# Shaping a minibinder against the bacterial lipoprotein Blc

The starting design is a helical minibinder of 72 residues, lying against a largely hydrophobic stretch of the outer membrane lipoprotein Blc.

Target sequence: MSEVTAIPSLDLNRYLGRWYEIVRLPLKYEEDAATDITANYSLDNNGKIRVDNRCFDNNNQPKQARGQAEPVDATNAKLKVNFLPAALRWIPFTDGDYWVLKIDPEYRVALVGTPDRKFLWVLARESAISESTLEDYLAEARRQGFDLKSLIRPRNTGREVSDAMLEKQ

Starting design: GGTVLDSEDEEMTLEIVSEVLLRLARKGRESQFKKLLDYFSKEEVKKILDYIRENMSPEEVAIIFNFKRRVL

Modelled complex:
């Protein structure tokens, strides 16, 4: 069985900004009926990537998970992500793998997965993409040996979780 | 509180710590398991253990609590 292969190189500056989750494999920590799921990536003061993931949960309540990512090598295509507060990041086994497996030249659609093939996402700058584009990215996931039988397509309603919504909780 | 479990990311932190405790128990990592629990206050440990009971499968709960008894 061949290993999962990330792209040869990722331009981190171009990768920053907001991404919508178009599809994913099931996540223990993300409810199946969550909607309007976004990830926002920005640089922090240490040159690492600040991760700001947002969604509306099963009860239509705004949720946020904040984390930090950094590349594991100079390609920038393989990253480790940690959602613990900085004081707890010393704890072993708390990093998740984040490998960019496919991305278009305009950085509009990305396929992200893990080397154990347990997790997968298709992310896009817009909340919807054409079915043919989605099919191209899922074909790459299948070529790399991912099982997509349980793929989840989150609903996107045109809403976005704002800072104000989070502050009212 | 004045501890790490008082943040707005508390639920995510509880989930991650609970999964780490399960991994450490499965791998037999006694000193790391003790070190992780010792990092938290007694009140925070109670929150973690309550979270485990409420959110993990009976099998996972049994693995963690049986290991905890052995290492304490």

The binder's first helix runs across the target's Y29, F83, L84, I91, F93 and T94, while its second helix and the following loop cover A87, L88, W90 and I91. Salt bridges join binder E8 and D9 to the target's R66, and binder E19 and E60 to its K28.

All structures and binding changes here are computed, not measured. Each variant is made from, and compared with, the working design, meaning the best one so far.

## 1. Is E60N deleterious to binding of the target?

No, it is predicted to be about neutral. E60, in the binder's fourth helix, forms a salt bridge with the target's K28, whereas the uncharged asparagine finds no lasting partner. Elsewhere, binder M12 gains contact with the target's A65. The bridge appears dispensable, perhaps because binder E19 also pairs with that lysine. The working design is unchanged.

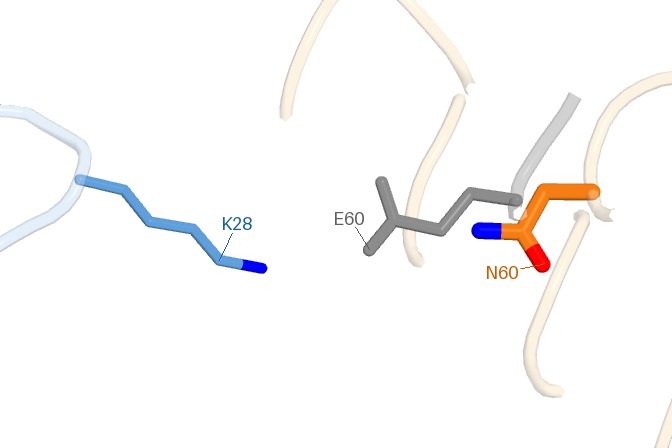
E60N beside the target's K28, with the old side chain gray, the new one orange and target residues blue. Dashes in these pictures mark polar contacts in a single prediction; the text counts only contacts that most of the models share.

## 2. Would you expect V20Y+L36I to destabilise the complex?

Yes, the complex is likely destabilised. V20 in helix 1 and L36 in helix 2 both rest on the target's I91, and once they are replaced the binder has no reliable modelled placement. Tyrosine may be too large here, or isoleucine's branch near the backbone may fit poorly; the two effects cannot be separated. Neither is kept.

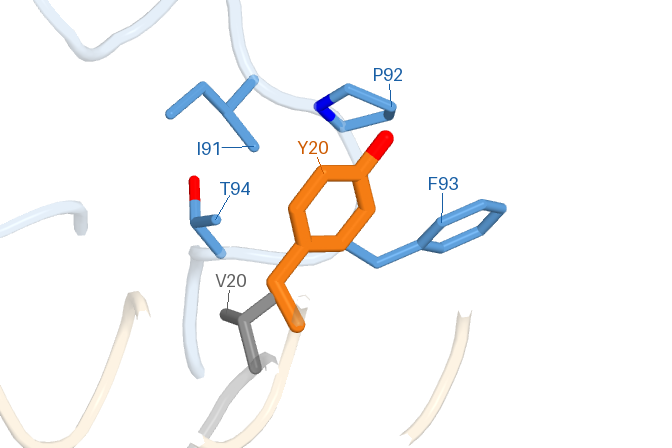
V20Y with the target's I91, P92, F93 and T94.

## 3. Could R23Q give the binder a tighter hold on the target?

No, the predicted hold stays similar. R23 in helix 1 lies against the target's F93, and the shorter glutamine loses that contact. Binder L24 and K27 also meet this ring in the working design, which may explain the tolerance. R23 stays.

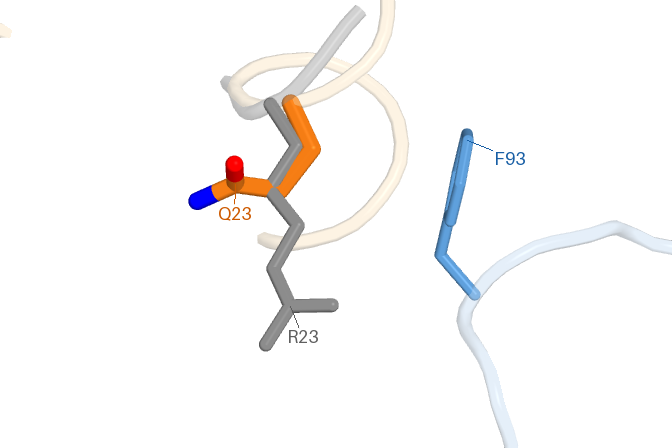
R23Q next to the target's F93.

## 4. Is L36Y deleterious to binding?

Yes, it is predicted to be deleterious. Leucine gives helix 2 a nonpolar contact with the target's I91, but with tyrosine the binder's position becomes uncertain. A rigid ring ending in a hydroxyl is probably hard to accommodate here, and leucine is retained.

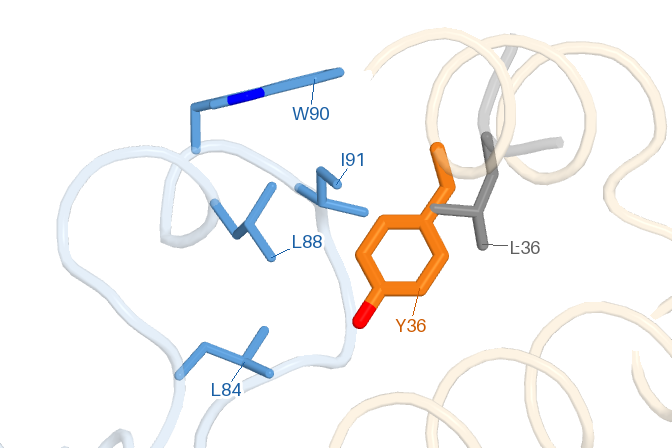
L36Y among the target's L84, L88, W90 and I91.

## 5. Would you expect F40N to destabilise the complex?

Yes, the model points to a less stable complex. F40, in the loop after helix 2, covers the target's L88, and the asparagine variant yields no trustworthy arrangement. A small polar amide is presumably a poor replacement for a broad hydrophobic face. F40 remains.

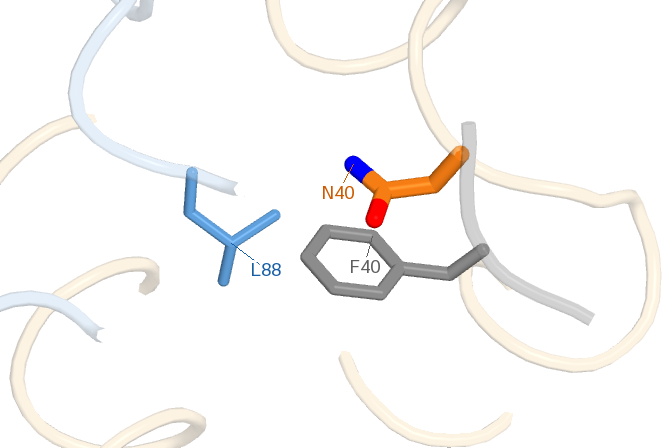
F40N beside the target's L88.

## 6. Could I16T+Q32L tighten the binder's hold?

No, a looser hold is predicted. I16 in helix 1 sits against the target's F83, L84 and T94, while Q32 in helix 2 only grazes its P92. The variant cannot be placed with confidence. Putting a hydroxyl into the mostly nonpolar surroundings of position 16 is a plausible cause, though Q32L may contribute. Both are dropped.

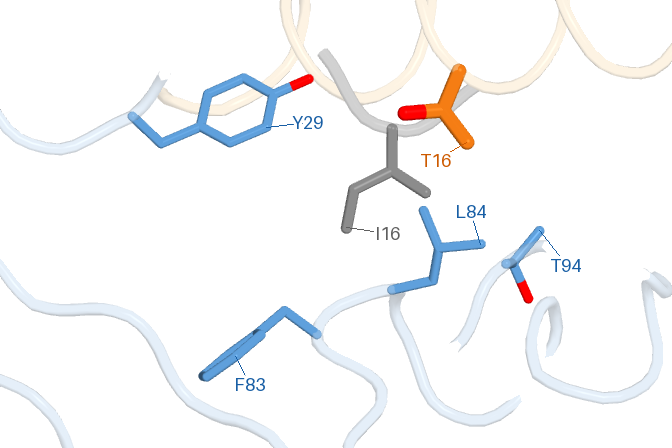
I16T with the target's Y29, F83, L84 and T94.

## 7. Is M12F deleterious to binding?

No; it is predicted to be advantageous. Methionine at this helix 1 position touches the target's F83, whereas phenylalanine reaches Y29, F83 and L84. Binder E15 also gains a salt bridge to the target's K28 and a hydrogen bond to its Y29, although binder T13 loses contact with L84. The flat ring seems to suit this aromatic and aliphatic cluster better than a flexible chain does. M12F enters the working design.

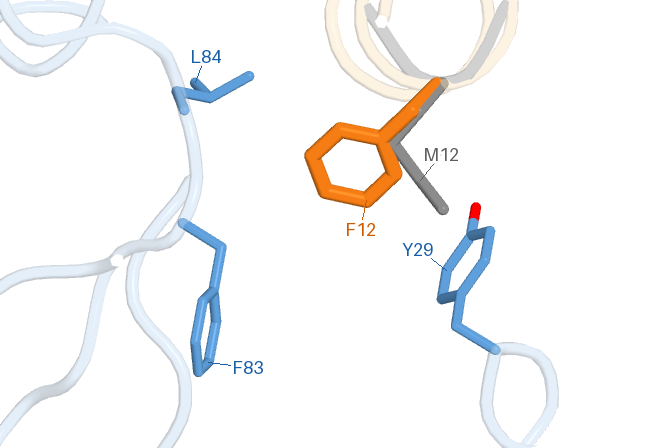
M12F with the target's Y29, F83 and L84, the old binder laid onto the new pose.

## 8. Would you expect I16F+L24I to destabilise the complex?

Yes, it is likely to be greatly destabilised. In the working design, I16 meets the target's L84 and T94, and L24, further along helix 1, meets its F93. The variant has no dependable docking position. Both replacements are hydrophobic, so shape is the likelier problem, perhaps crowding by the ring at 16, though neither is tested alone. Both are discarded.

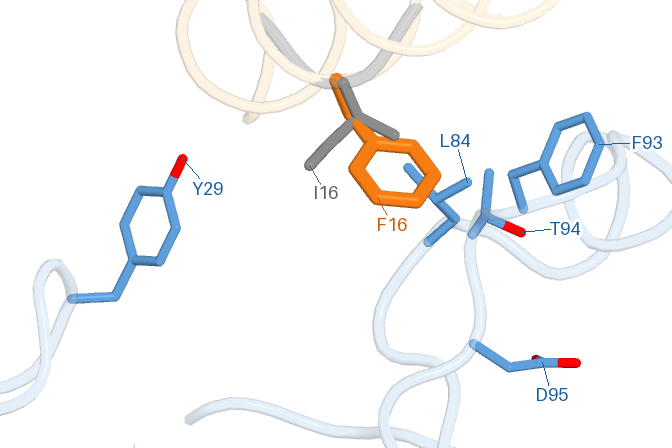
I16F near the target's Y29, L84, F93, T94 and D95, the variant laid onto the earlier design's pose.

## 9. Could E15Q give the binder a tighter hold?

No, the computed hold is looser. Glutamine in helix 1 still leans on the target's Y29, but loses glutamate's hydrogen bond to that tyrosine and its salt bridge with K28. Binder E19 picks up a hydrogen bond to Y29, evidently without making up the loss. Since the two side chains are nearly the same size, the negative charge probably matters. E15Q is not adopted.

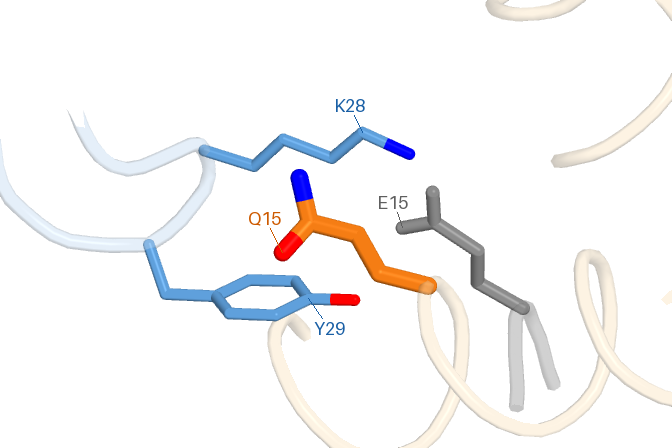
E15Q beside the target's K28 and Y29.

## 10. Is V4I+I16S deleterious to binding?

Yes, it is predicted to be severely deleterious. V4, in the binder's N-terminal loop, touches the target's P85 and L88, and I16 touches its L84 and T94. With both changed, no convincing binding mode emerges. V4I adds just one carbon, while serine removes most of a hydrophobic side chain, making I16S the likelier but unproven cause. Neither is carried forward.

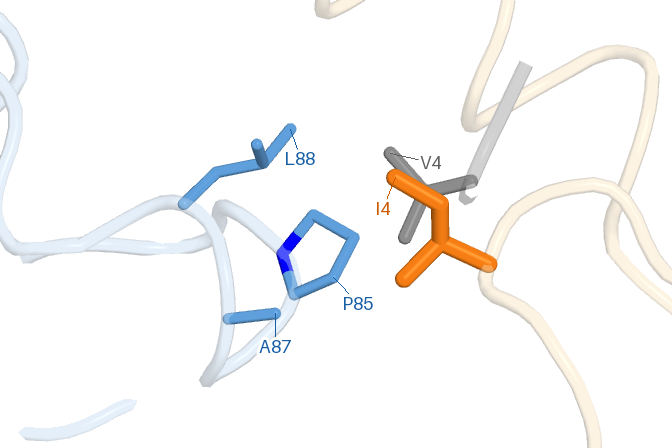
V4I with the target's P85, A87 and L88.

## 11. Would you expect E15D to destabilise the complex?

No, the complex is likely stabilised. Aspartate keeps the salt bridge with the target's K28, along with the hydrogen bond and packing against its Y29. Binder T13 also regains contact with the target's L84. The contacts at position 15 do not themselves explain the gain, but a shorter acid may pay less for being held still, or let helix 1 settle better. E15D joins the working design.

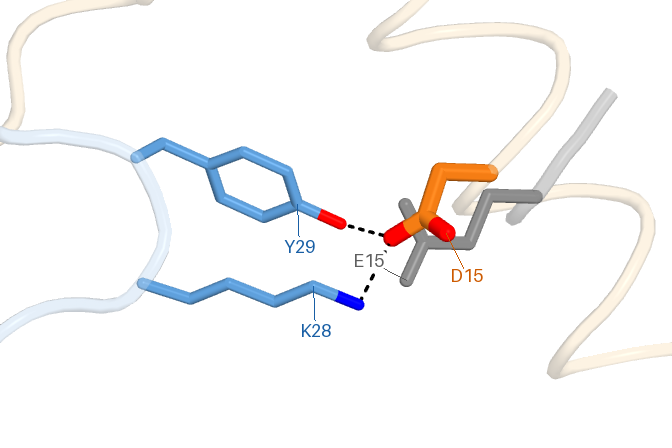
E15D beside the target's K28 and Y29.

## 12. Could F12M+F40L tighten the binder's hold?

No, the predicted hold is much looser. Methionine at 12 keeps the target's Y29 and F83 but gives up L84, and leucine at 40 only brushes L88, which phenylalanine covers. The binder shifts, and its I16 loses contact with the target's Y29. Variants 5 and 7 suggest that both rings are useful, though their shares of this loss are unknown. Both phenylalanines stay.

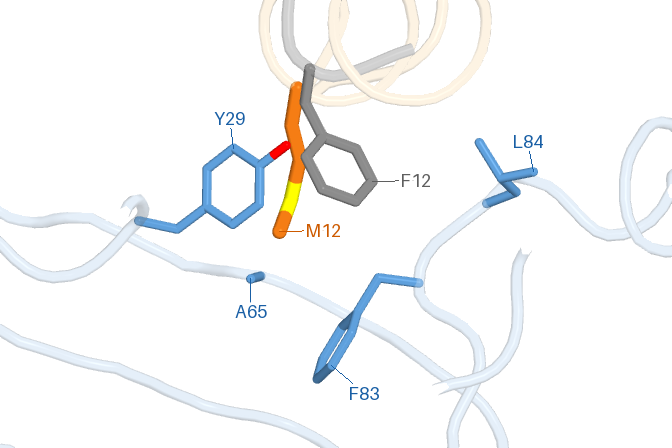
F12M with the target's Y29, A65, F83 and L84.

## 13. Is V4A+Q32D deleterious to binding?

Yes, strongly so in the prediction. V4 has no persistent contact in the current working design, yet alanine meets the target's L88; aspartate at 32 presses on the target's P92, which glutamine only skims. The binder moves, its R23 gaining a hydrogen bond to the backbone of target F93 and its V20 losing target I91. These contacts do not readily explain so large a loss, although a charge against nonpolar proline could be costly. The pair is set aside.

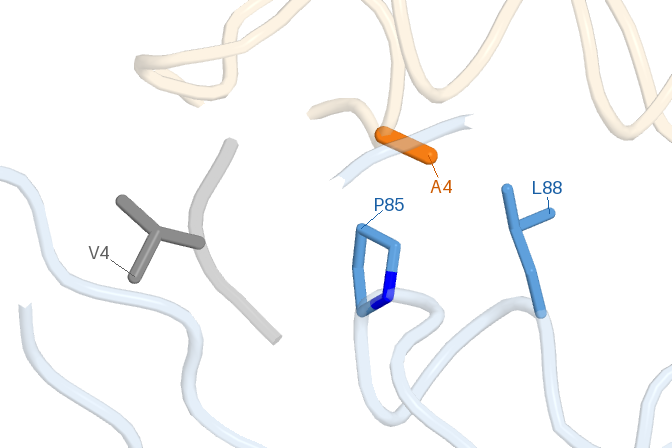
V4A near the target's P85 and L88, the old binder laid onto the new pose.

## 14. Would you expect I16V+V20A to destabilise the complex?

No, the complex is likely to be much more stable. Valine at 16 keeps the target's L84 and T94 while letting go of Y29. Alanine at 20 trades firm contact with the target's I91 for light touches on I91, P92, F93 and T94. The binder repositions, and its Y39 loses a hydrogen bond to the backbone of target A87. Trimming two side chains one turn apart may let helix 1 sit more comfortably while staying nonpolar. The gain belongs to the pair, and both enter the working design.

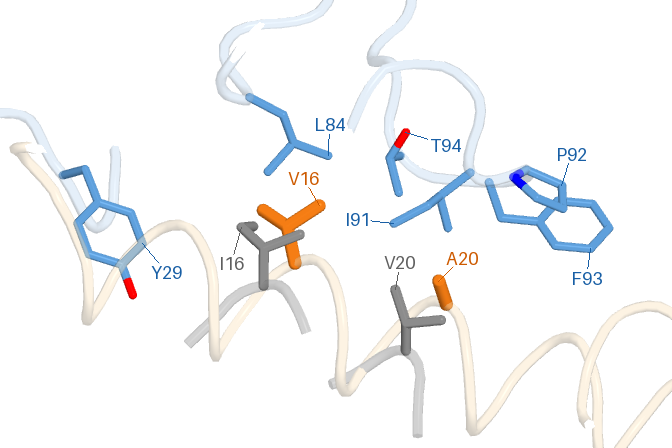
I16V+V20A with the target's Y29, L84, I91, P92, F93 and T94.

## 15. Could L36V+Y51W give the binder a tighter hold?

Yes, a tighter hold is predicted. Valine at 36 preserves leucine's contacts with the target's W90 and I91, and tryptophan at 51, in helix 3, stays at the fringe of K28 and Y29 as tyrosine does. The gains come elsewhere: binder E11 meets target Y29, A20 settles against F93, and F40 reaches I91. A smaller residue at 36 may allow a closer approach, but the tryptophan could also contribute. Both are kept.

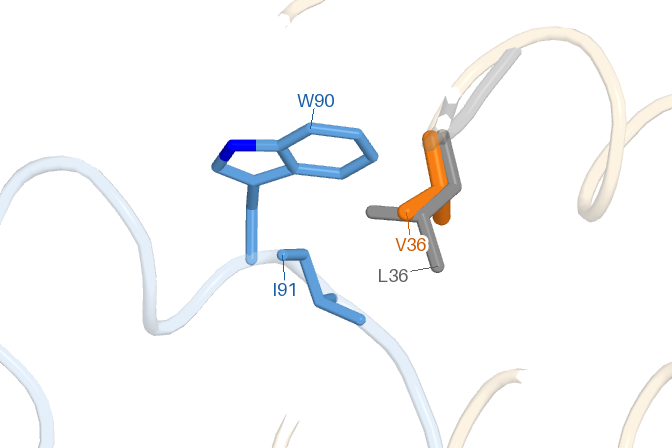
L36V against the target's W90 and I91.

## 16. Is V16E+Y39R deleterious to binding?

Yes, it is predicted to be highly deleterious. V16 rests on the target's L84 and T94, and Y39 in helix 2 on its L88 and W90. With both replaced, the model finds no credible placement. Either new charge could be costly to bury against these largely hydrophobic surfaces. The working design stands.

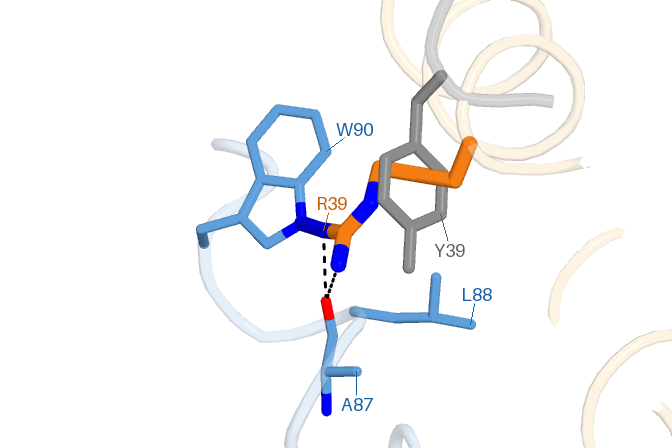
Y39R with the target's A87, L88 and W90.

## What does Blc want from a binder?

The best design overall is variant 15, carrying M12F+E15D+I16V+V20A+L36V+Y51W. It has a confidently modelled interface and is predicted to bind far better than the start.

Final design: GGTVLDSEDEEFTLDVVSEALLRLARKGRESQFKKVLDYFSKEEVKKILDWIRENMSPEEVAIIFNFKRRVL

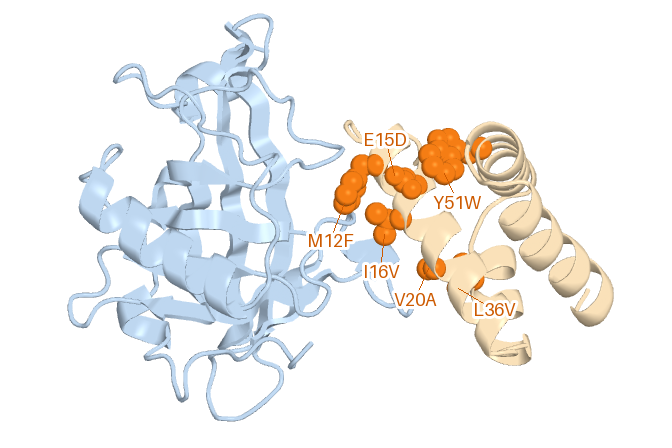
The whole final complex, with the target pale blue, the binder pale orange and side chains that differ from the start as orange spheres.

The predictions favor a closely fitted hydrophobic face with an acidic anchor. On the binder, that means phenylalanine at 12 against the target's Y29, F83 and L84, and aspartate at 15 to engage K28 and Y29. Aromatic residues at 39 and 40 cover the target's L88, W90 and I91, while binder R23, L24 and K27 gather around its F93.

Between these, the predictions favor small nonpolar side chains: valine at 16 against the target's L84 and T94, alanine at 20 against F93, and valine at 36 against W90 and I91. Each arrives as part of a pair, so its separate worth is uncertain. Binder positions 23 and 60 tolerate a neutral amide in the starting design.

The computed results argue against removing the charge at 15, losing the rings at 12 or 40, or placing tyrosine at 36. On the weaker evidence of paired substitutions, they also discourage bulky rings at 16 or 20, polar or charged residues at 16, and arginine at 39.